The binder covered a patch of helices, loops and strands on a PadR-family transcription regulator from Actinomycetota, where tyrosines, prolines and a tryptophan lay among several arginines. It was an 82-residue minibinder and met this surface mainly with its first two helices. All structures and outcomes described here were predicted by computation, and none was measured.

Target sequence: MSQLVLATSGSSPVTHSWEHLSAAPTMASRQPSRALLTAWLLLLFERQPAHGYELRRQLEAHGVSTEPAAMYRVLRKLEGDGCATSSWAKSVSGPRRRQYELTTQGRRELDELVATLTATHDAHAAFLQAHQRALRESR

Starting binder, the first working design: SEIKEYVKFKREAFVDSKNELENEDSGVSRKEIFDTFKDVVEEITQVIKSISAKKMIELGERNLLKAIDFMINAADEEIAQL

Here is the predicted structure of the unmutated complex.
């Protein structure tokens, strides 16, 4: 009886790619993967420069809930890797805010991530179609 | 208001990054945690420079003011020891 459950749970060998690029949280996870958070931040920077408060709001609007410290660590990593730059935005009123924007290298990283996601999606679609064909032919 | 929500977000970021700094068994390096905390403190410092202490108290952020003041003094002492 328990072997049926174990076989089902044990037959998902390609989980690291899913967790790396997946939007769905893993079991018991309260945080998105660092890879998922990184991908979303790169995508958000493509639209327009943004500060951390706005980034957090936009992430949550897309169902990506993250602790502020984890988000800031990814932002620091992206800046250290040359994928983003930050500066203090001038304000007519209110506090200066650190604003992030995408670099040319960050654009290249985003394009590579999108290409990977597209290839993974196409591979899964092809597998599902092959399975459907096999079912029809065995009848 | 927008400024009130922004200040609340900065408080949340400060508390979260401080808790990580105090967590000895984190899966993240101590240097990365400390550097992130410094960046959060720097951003809060810009808030404090632009918003009076009286306004921060009116927003209910008196403890944040005290915590930032303490952390700035502690950071200055650590730098002096290097």

## Mutant 1

Y6R, E42S and Q46L together were predicted to bind far more weakly than the working design. The binder's Tyr6 had rested against target Tyr53, Pro95 and Arg97, while its Glu42 had paired with target Arg98 and, like Gln46, touched target Trp88. No reliable pose emerged. Adding positive charge and removing negative charge near arginines may have been unfavorable.

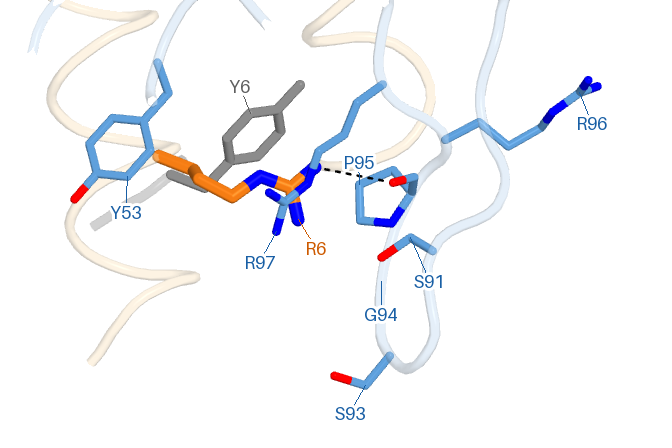
Y6R near target Tyr53, Pro95 and Arg97, with the old side chain gray, the new one orange and target residues blue. In every panel, a dashed line is a polar contact in that particular model; the discussion ignores those that don't recur across predictions.

## Mutant 2

Binding was modelled for F9W, S17H, E20L and D39S, which hurt it severely and left the pose uncertain. The binder's Phe9 had nestled among target Gly52, Tyr53, Arg56, Pro68 and Tyr72, where tryptophan may have been too large. Binder Glu20 and Asp39 also gave up the charges that had paired with target Arg73 and Arg76.

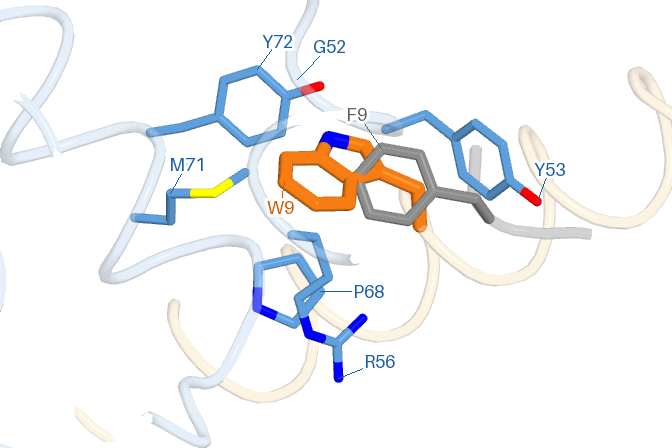
F9W, overlaid on the earlier pose, near target Tyr53, Pro68 and Tyr72.

## Mutant 3

I3L, E42P and E43D made the binder a much stronger one in the prediction. Its Leu3 still touched target Pro95, and its Asp43 kept a hydrogen bond to target Tyr72, but positions 42 and 43 lost their contacts with target Trp88 and Arg98. Binder Ala13 newly met target Tyr72, and binder Thr36 met target Ala69. The helices may have settled more snugly, although the contacts did not readily explain so large a gain. This became the working design.

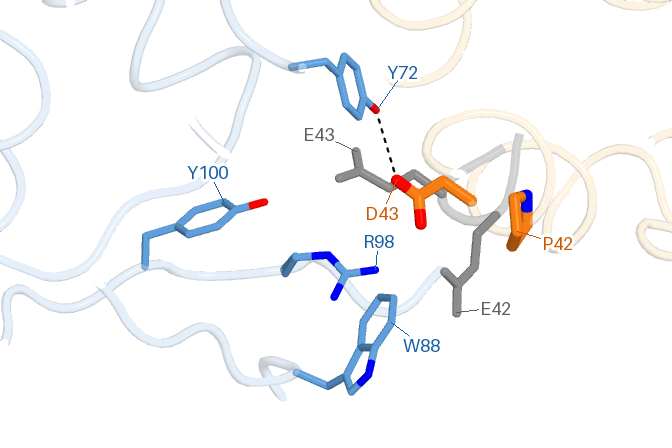
E43D and E42P near target Tyr72, Trp88 and Arg98.

## Mutant 4

A13S, V28A, E32D and D43F appeared highly detrimental to predicted binding, and the complex could not be placed with confidence. The binder's Ala13 had lain against target Pro68 and Tyr72, a spot perhaps ill suited to a polar serine. Phenylalanine at binder position 43 also could not replace the hydrogen bond to target Tyr72.

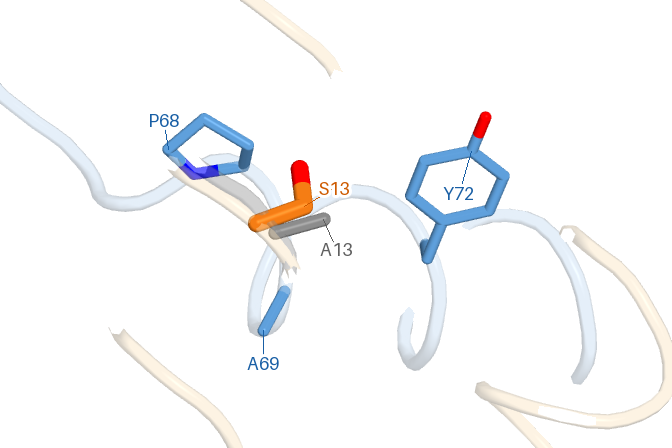
A13S, overlaid on the earlier pose, beside target Pro68, Ala69 and Tyr72.

## Mutant 5

E2K, E12K, D35E and Q46E marked a steep computed regression from the working design, with no dependable pose. The binder's Glu12 had formed a salt bridge with target Arg56, and its Glu2 had lain near target Arg97. Lysines at both places probably brought repulsion.

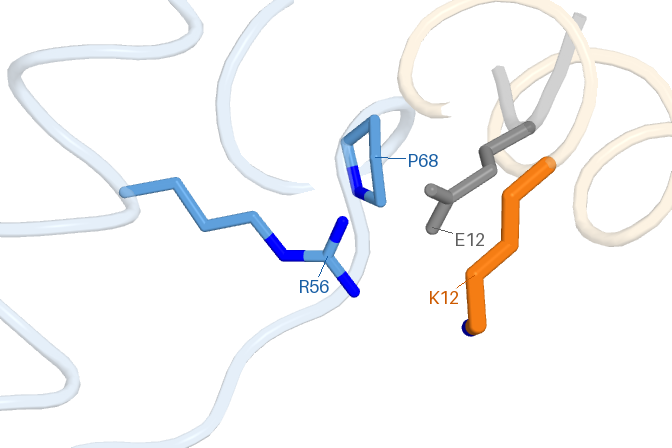
E12K, overlaid on the earlier pose, near target Arg56 and Pro68.

## Mutant 6

Relative to the working design, L3D, K10G, D16Y and E20D greatly weakened the predicted association. The binder's Asp3 exchanged contact with target Pro95 for a salt bridge to target Arg97, and its Asp20 still paired with target Arg73. However, binder Gly10 lost the hydrogen bond to target Tyr72, and binder Tyr16 lost the one to the backbone of target Ala69. The extra ion pair apparently could not offset these losses, and glycine may also have loosened the helix.

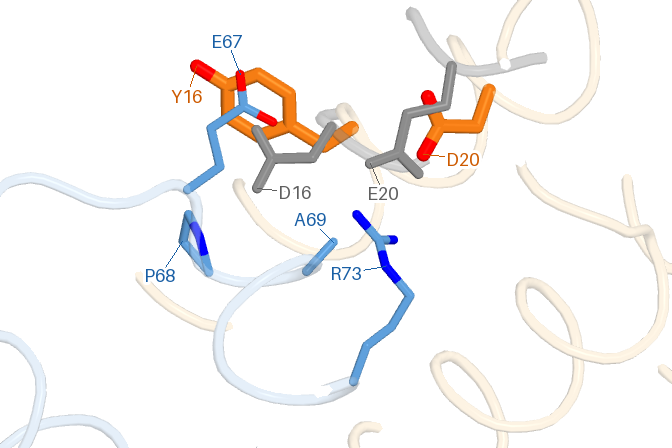
D16Y and E20D near target Glu67, Pro68, Ala69 and Arg73.

## Mutant 7

L3F, E12N and E32Q were computed to bind far more weakly than the working design. No arrangement was convincing. Two acids near target Arg56 and Arg73 were neutralized, and a bulkier ring replaced the binder leucine that had touched target Pro95. Either change might have contributed.

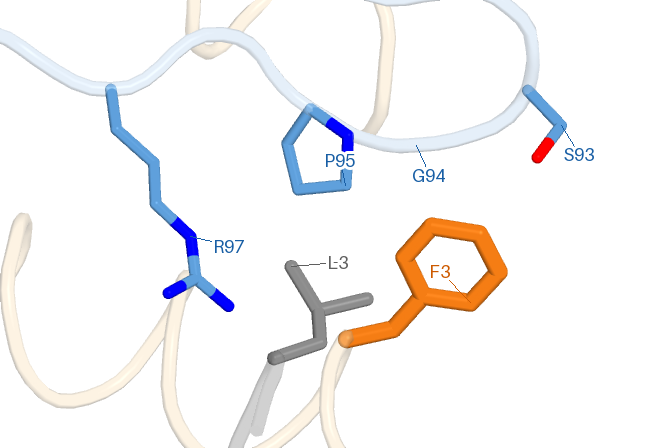
L3F near target Gly94, Pro95 and Arg97.

## Mutant 8

L3M, F9D, K10Y and V28A hurt binding in the model. The binder's Asp9 gained a salt bridge to target Arg56 but gave up the ring's contacts with target Gly52, Pro68, Met71 and Tyr72. Binder Tyr10 leaned on target Tyr72 in place of a hydrogen bond, and binder Met3 stayed on target Pro95. One ion pair seemed a poor exchange for broad nonpolar packing.

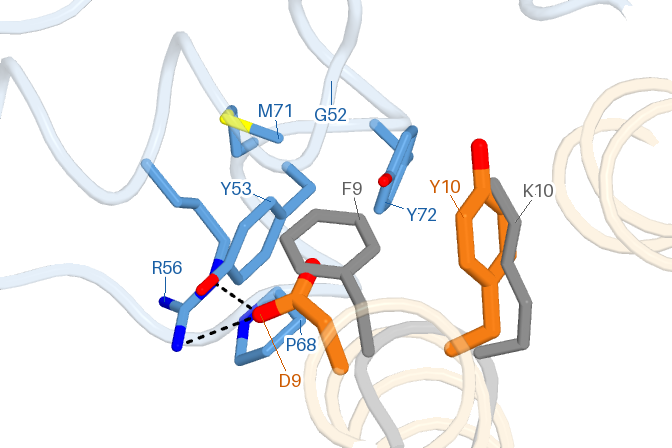
F9D and K10Y among target Tyr53, Arg56, Pro68 and Tyr72.

## Mutant 9

Y6N, D16N, S17L and E78K yielded a stronger predicted binder. Its Asn6 left target Pro95 and Arg97 and hydrogen-bonded to the backbone of target Tyr53. Its Asn16 kept the bond to the backbone of target Ala69 while removing a negative charge beside target Glu67, which plausibly eased repulsion. Binder Leu17 only grazed the target, and binder Lys78 made no lasting contact.

Elsewhere, binder Thr36 gained a hydrogen bond to target Arg73, binder Asp43 packed against target Arg98, and binder Lys10 lost its bond to target Tyr72. No single swap could be credited, and all four passed into the working design.

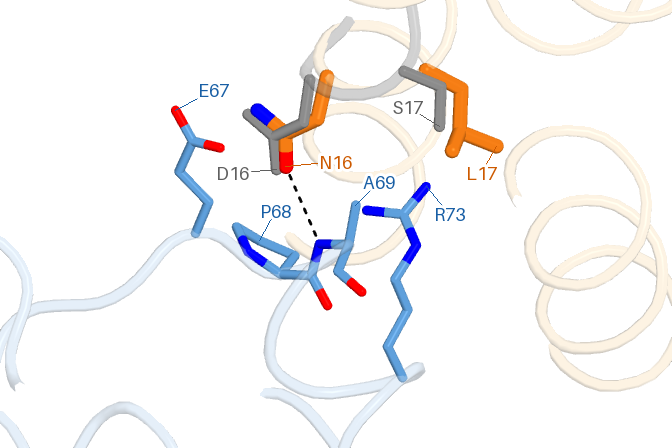
D16N and S17L near target Glu67, Ala69 and Arg73.

## Mutant 10

E5D, F9L, V40A and D43S appeared very damaging to modelled binding, and the pose became unreliable. Binder Phe9, Val40 and Asp43 had all touched target Tyr72, and Asp43 had also paired with target Arg98. Shrinking all three probably left the tyrosine poorly enclosed.

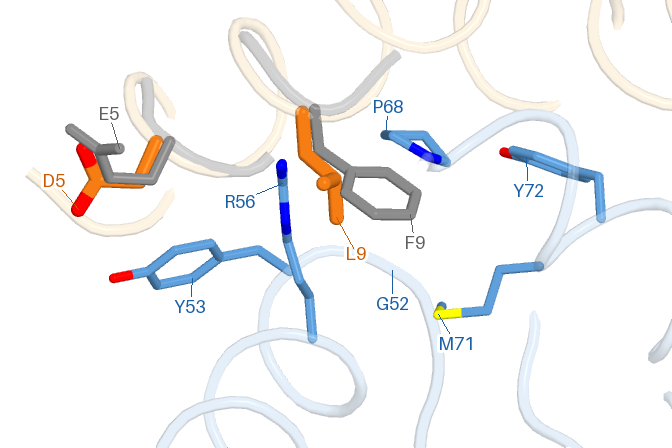
F9L and E5D, overlaid on the earlier pose, near target Tyr53, Arg56 and Tyr72.

## Mutant 11

E5K, L17Y, V40R and D43Q represented a large predicted step back from the working design. No trustworthy complex was obtained. A long, charged arginine replaced the binder valine against target Tyr72, and glutamine at binder position 43 could not form the salt bridge to target Arg98. The added positive charge likely suited this basic surface poorly.

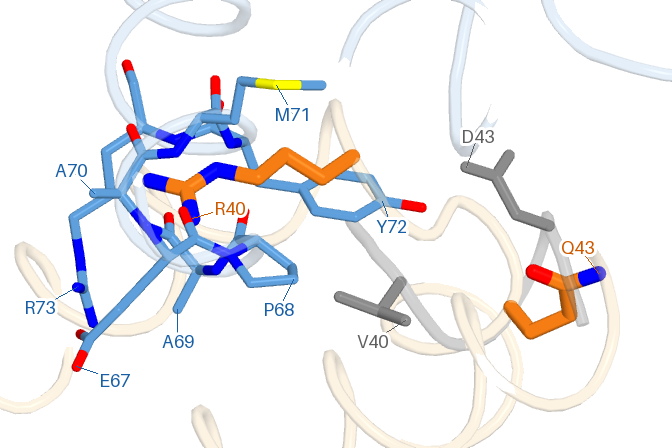
V40R and D43Q, overlaid on the earlier pose, near target Ala69, Tyr72 and Arg73.

## Mutant 12

Against the working design, E2W, A13E and D39L sharply weakened the computed association and left its geometry in doubt. The binder lost the acids that had paired with target Arg97 and Arg76. Its Glu13 may also have been too large and polar for the space alanine had filled against target Pro68 and Tyr72.

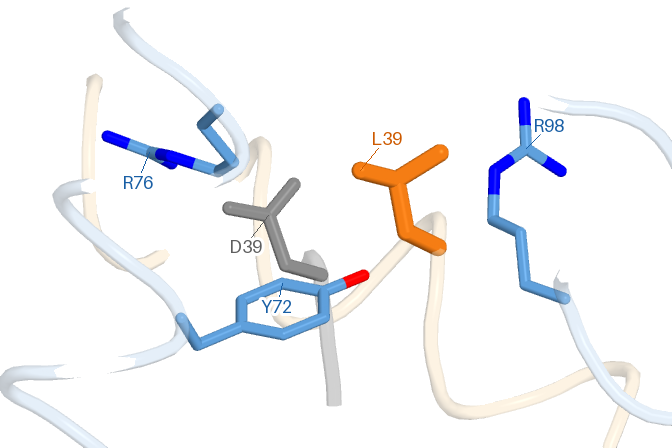
D39L near target Tyr72, Arg76 and Arg98.

## Mutant 13

L17F, E32M, V40A and D43E were predicted to bind much more weakly than the working design, without a settled pose. Alanine at binder position 40 probably offered target Tyr72 less surface than valine. Glutamate at 43 had reached target Tyr72 and Arg98 in the starting binder, so it was not inherently incompatible, though it may have fitted this design less well.

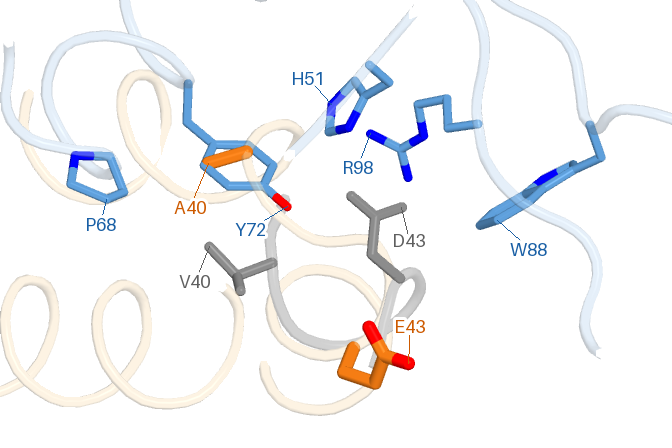
D43E and V40A, overlaid on the earlier pose, near target Tyr72, Trp88 and Arg98.

## Mutant 14

Binding was computed for N16W, L17T and Q46H, which reduced it. The binder's Trp16 lay on target Ala69 and Arg73 but lacked asparagine's backbone hydrogen bond. Target Arg73 also lost its salt bridge to binder Glu20 and its hydrogen bond to binder Thr36, perhaps because the large ring intruded. Binder His46 kept target Trp88 and added target Arg96, apparently without making up the difference.

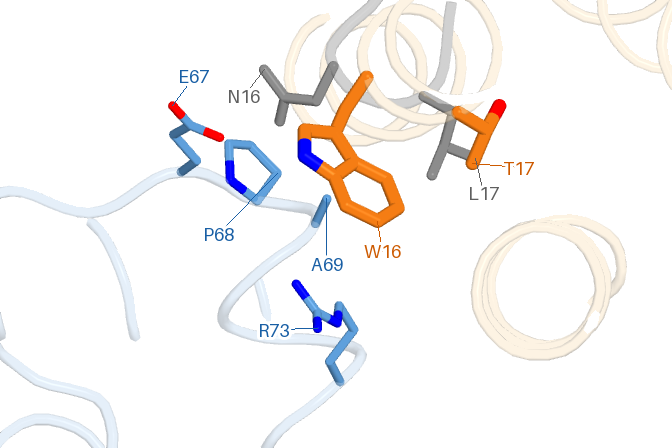
N16W and L17T near target Glu67, Ala69 and Arg73.

## Mutant 15

E12K, N16Y and D35S left a far weaker binder in the prediction. Its Lys12 still touched target Pro68 but had no salt bridge to target Arg56, and its Tyr16 lacked the bond to the backbone of target Ala69. Binder Ser35 rested on target Arg76. The binder's unchanged Phe9 lost contact with target Gly52, Tyr53 and Tyr72, suggesting that the first helix had shifted.

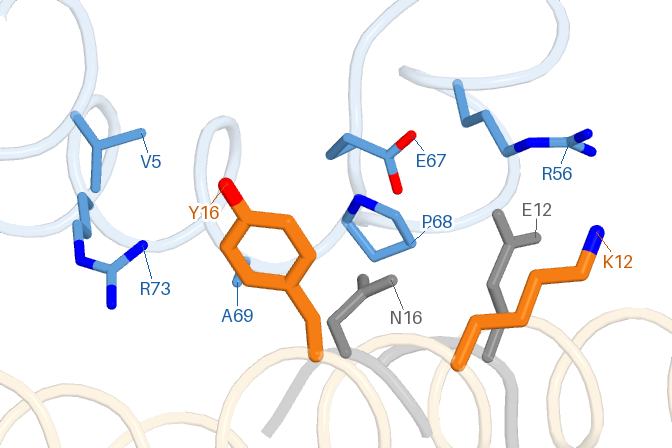
N16Y and E12K near target Arg56, Glu67, Pro68 and Ala69.

## Mutant 16

L3Q, E5L and F9H appeared strongly unfavorable for predicted binding, and no pose was assured. Binder Leu3 had touched target Pro95, and binder Glu5 had touched target Tyr53. Glutamine at 3 and the smaller, more polar histidine at 9 probably matched their nonpolar contacts less well.

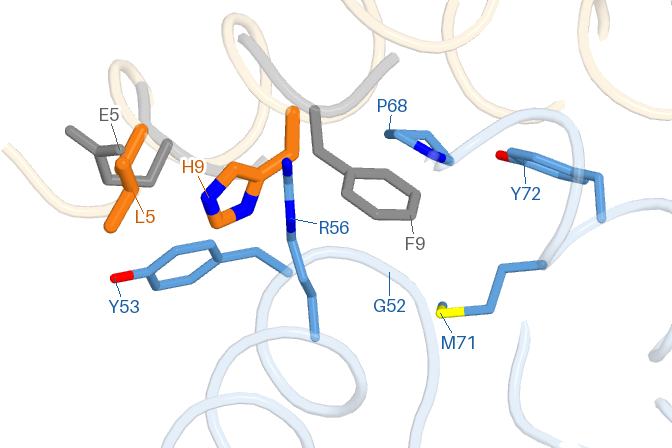
F9H and E5L, overlaid on the earlier pose, among target Tyr53, Arg56, Pro68 and Tyr72.

## What the predictions favored

The best design was mutant 9, carrying I3L, Y6N, D16N, S17L, E42P, E43D and E78K. It had a confidently modelled interface and was predicted to bind far better than the starting binder.

Final sequence: SELKENVKFKREAFVNLKNELENEDSGVSRKEIFDTFKDVVPDITQVIKSISAKKMIELGERNLLKAIDFMINAADEKIAQL

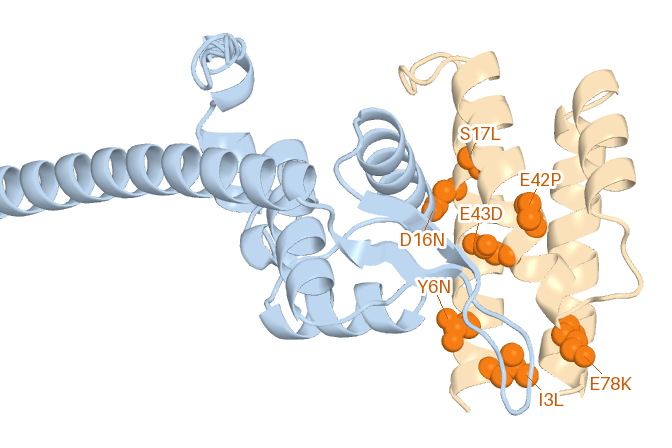
The final complex, with the target pale blue, the binder pale orange and side chains that differ from the start as orange spheres.

Because swaps always came in groups, each preference remained an inference. The predictions favored a nonpolar core around target Pro68 and Tyr72, built from phenylalanine at binder position 9, a small alanine at 13 and valine at 40. Binder Leu3 and Val47 covered target Pro95. Compact polar side chains supplied hydrogen bonds: binder Asn6 and Asn16 to the target backbone, and binder Thr36 to target Arg73 and Arg76.

Around this core, the predictions favored acids facing arginines. Binder Glu2, Glu12, Glu20, Asp39 and Asp43 paired with target Arg97, Arg56, Arg73, Arg76 and Arg98, respectively, and Asp43 also bonded to target Tyr72. The changes to avoid were replacing binder Phe9, Ala13 or Val40, placing a bulky aromatic at 16, and neutralizing or reversing those acids.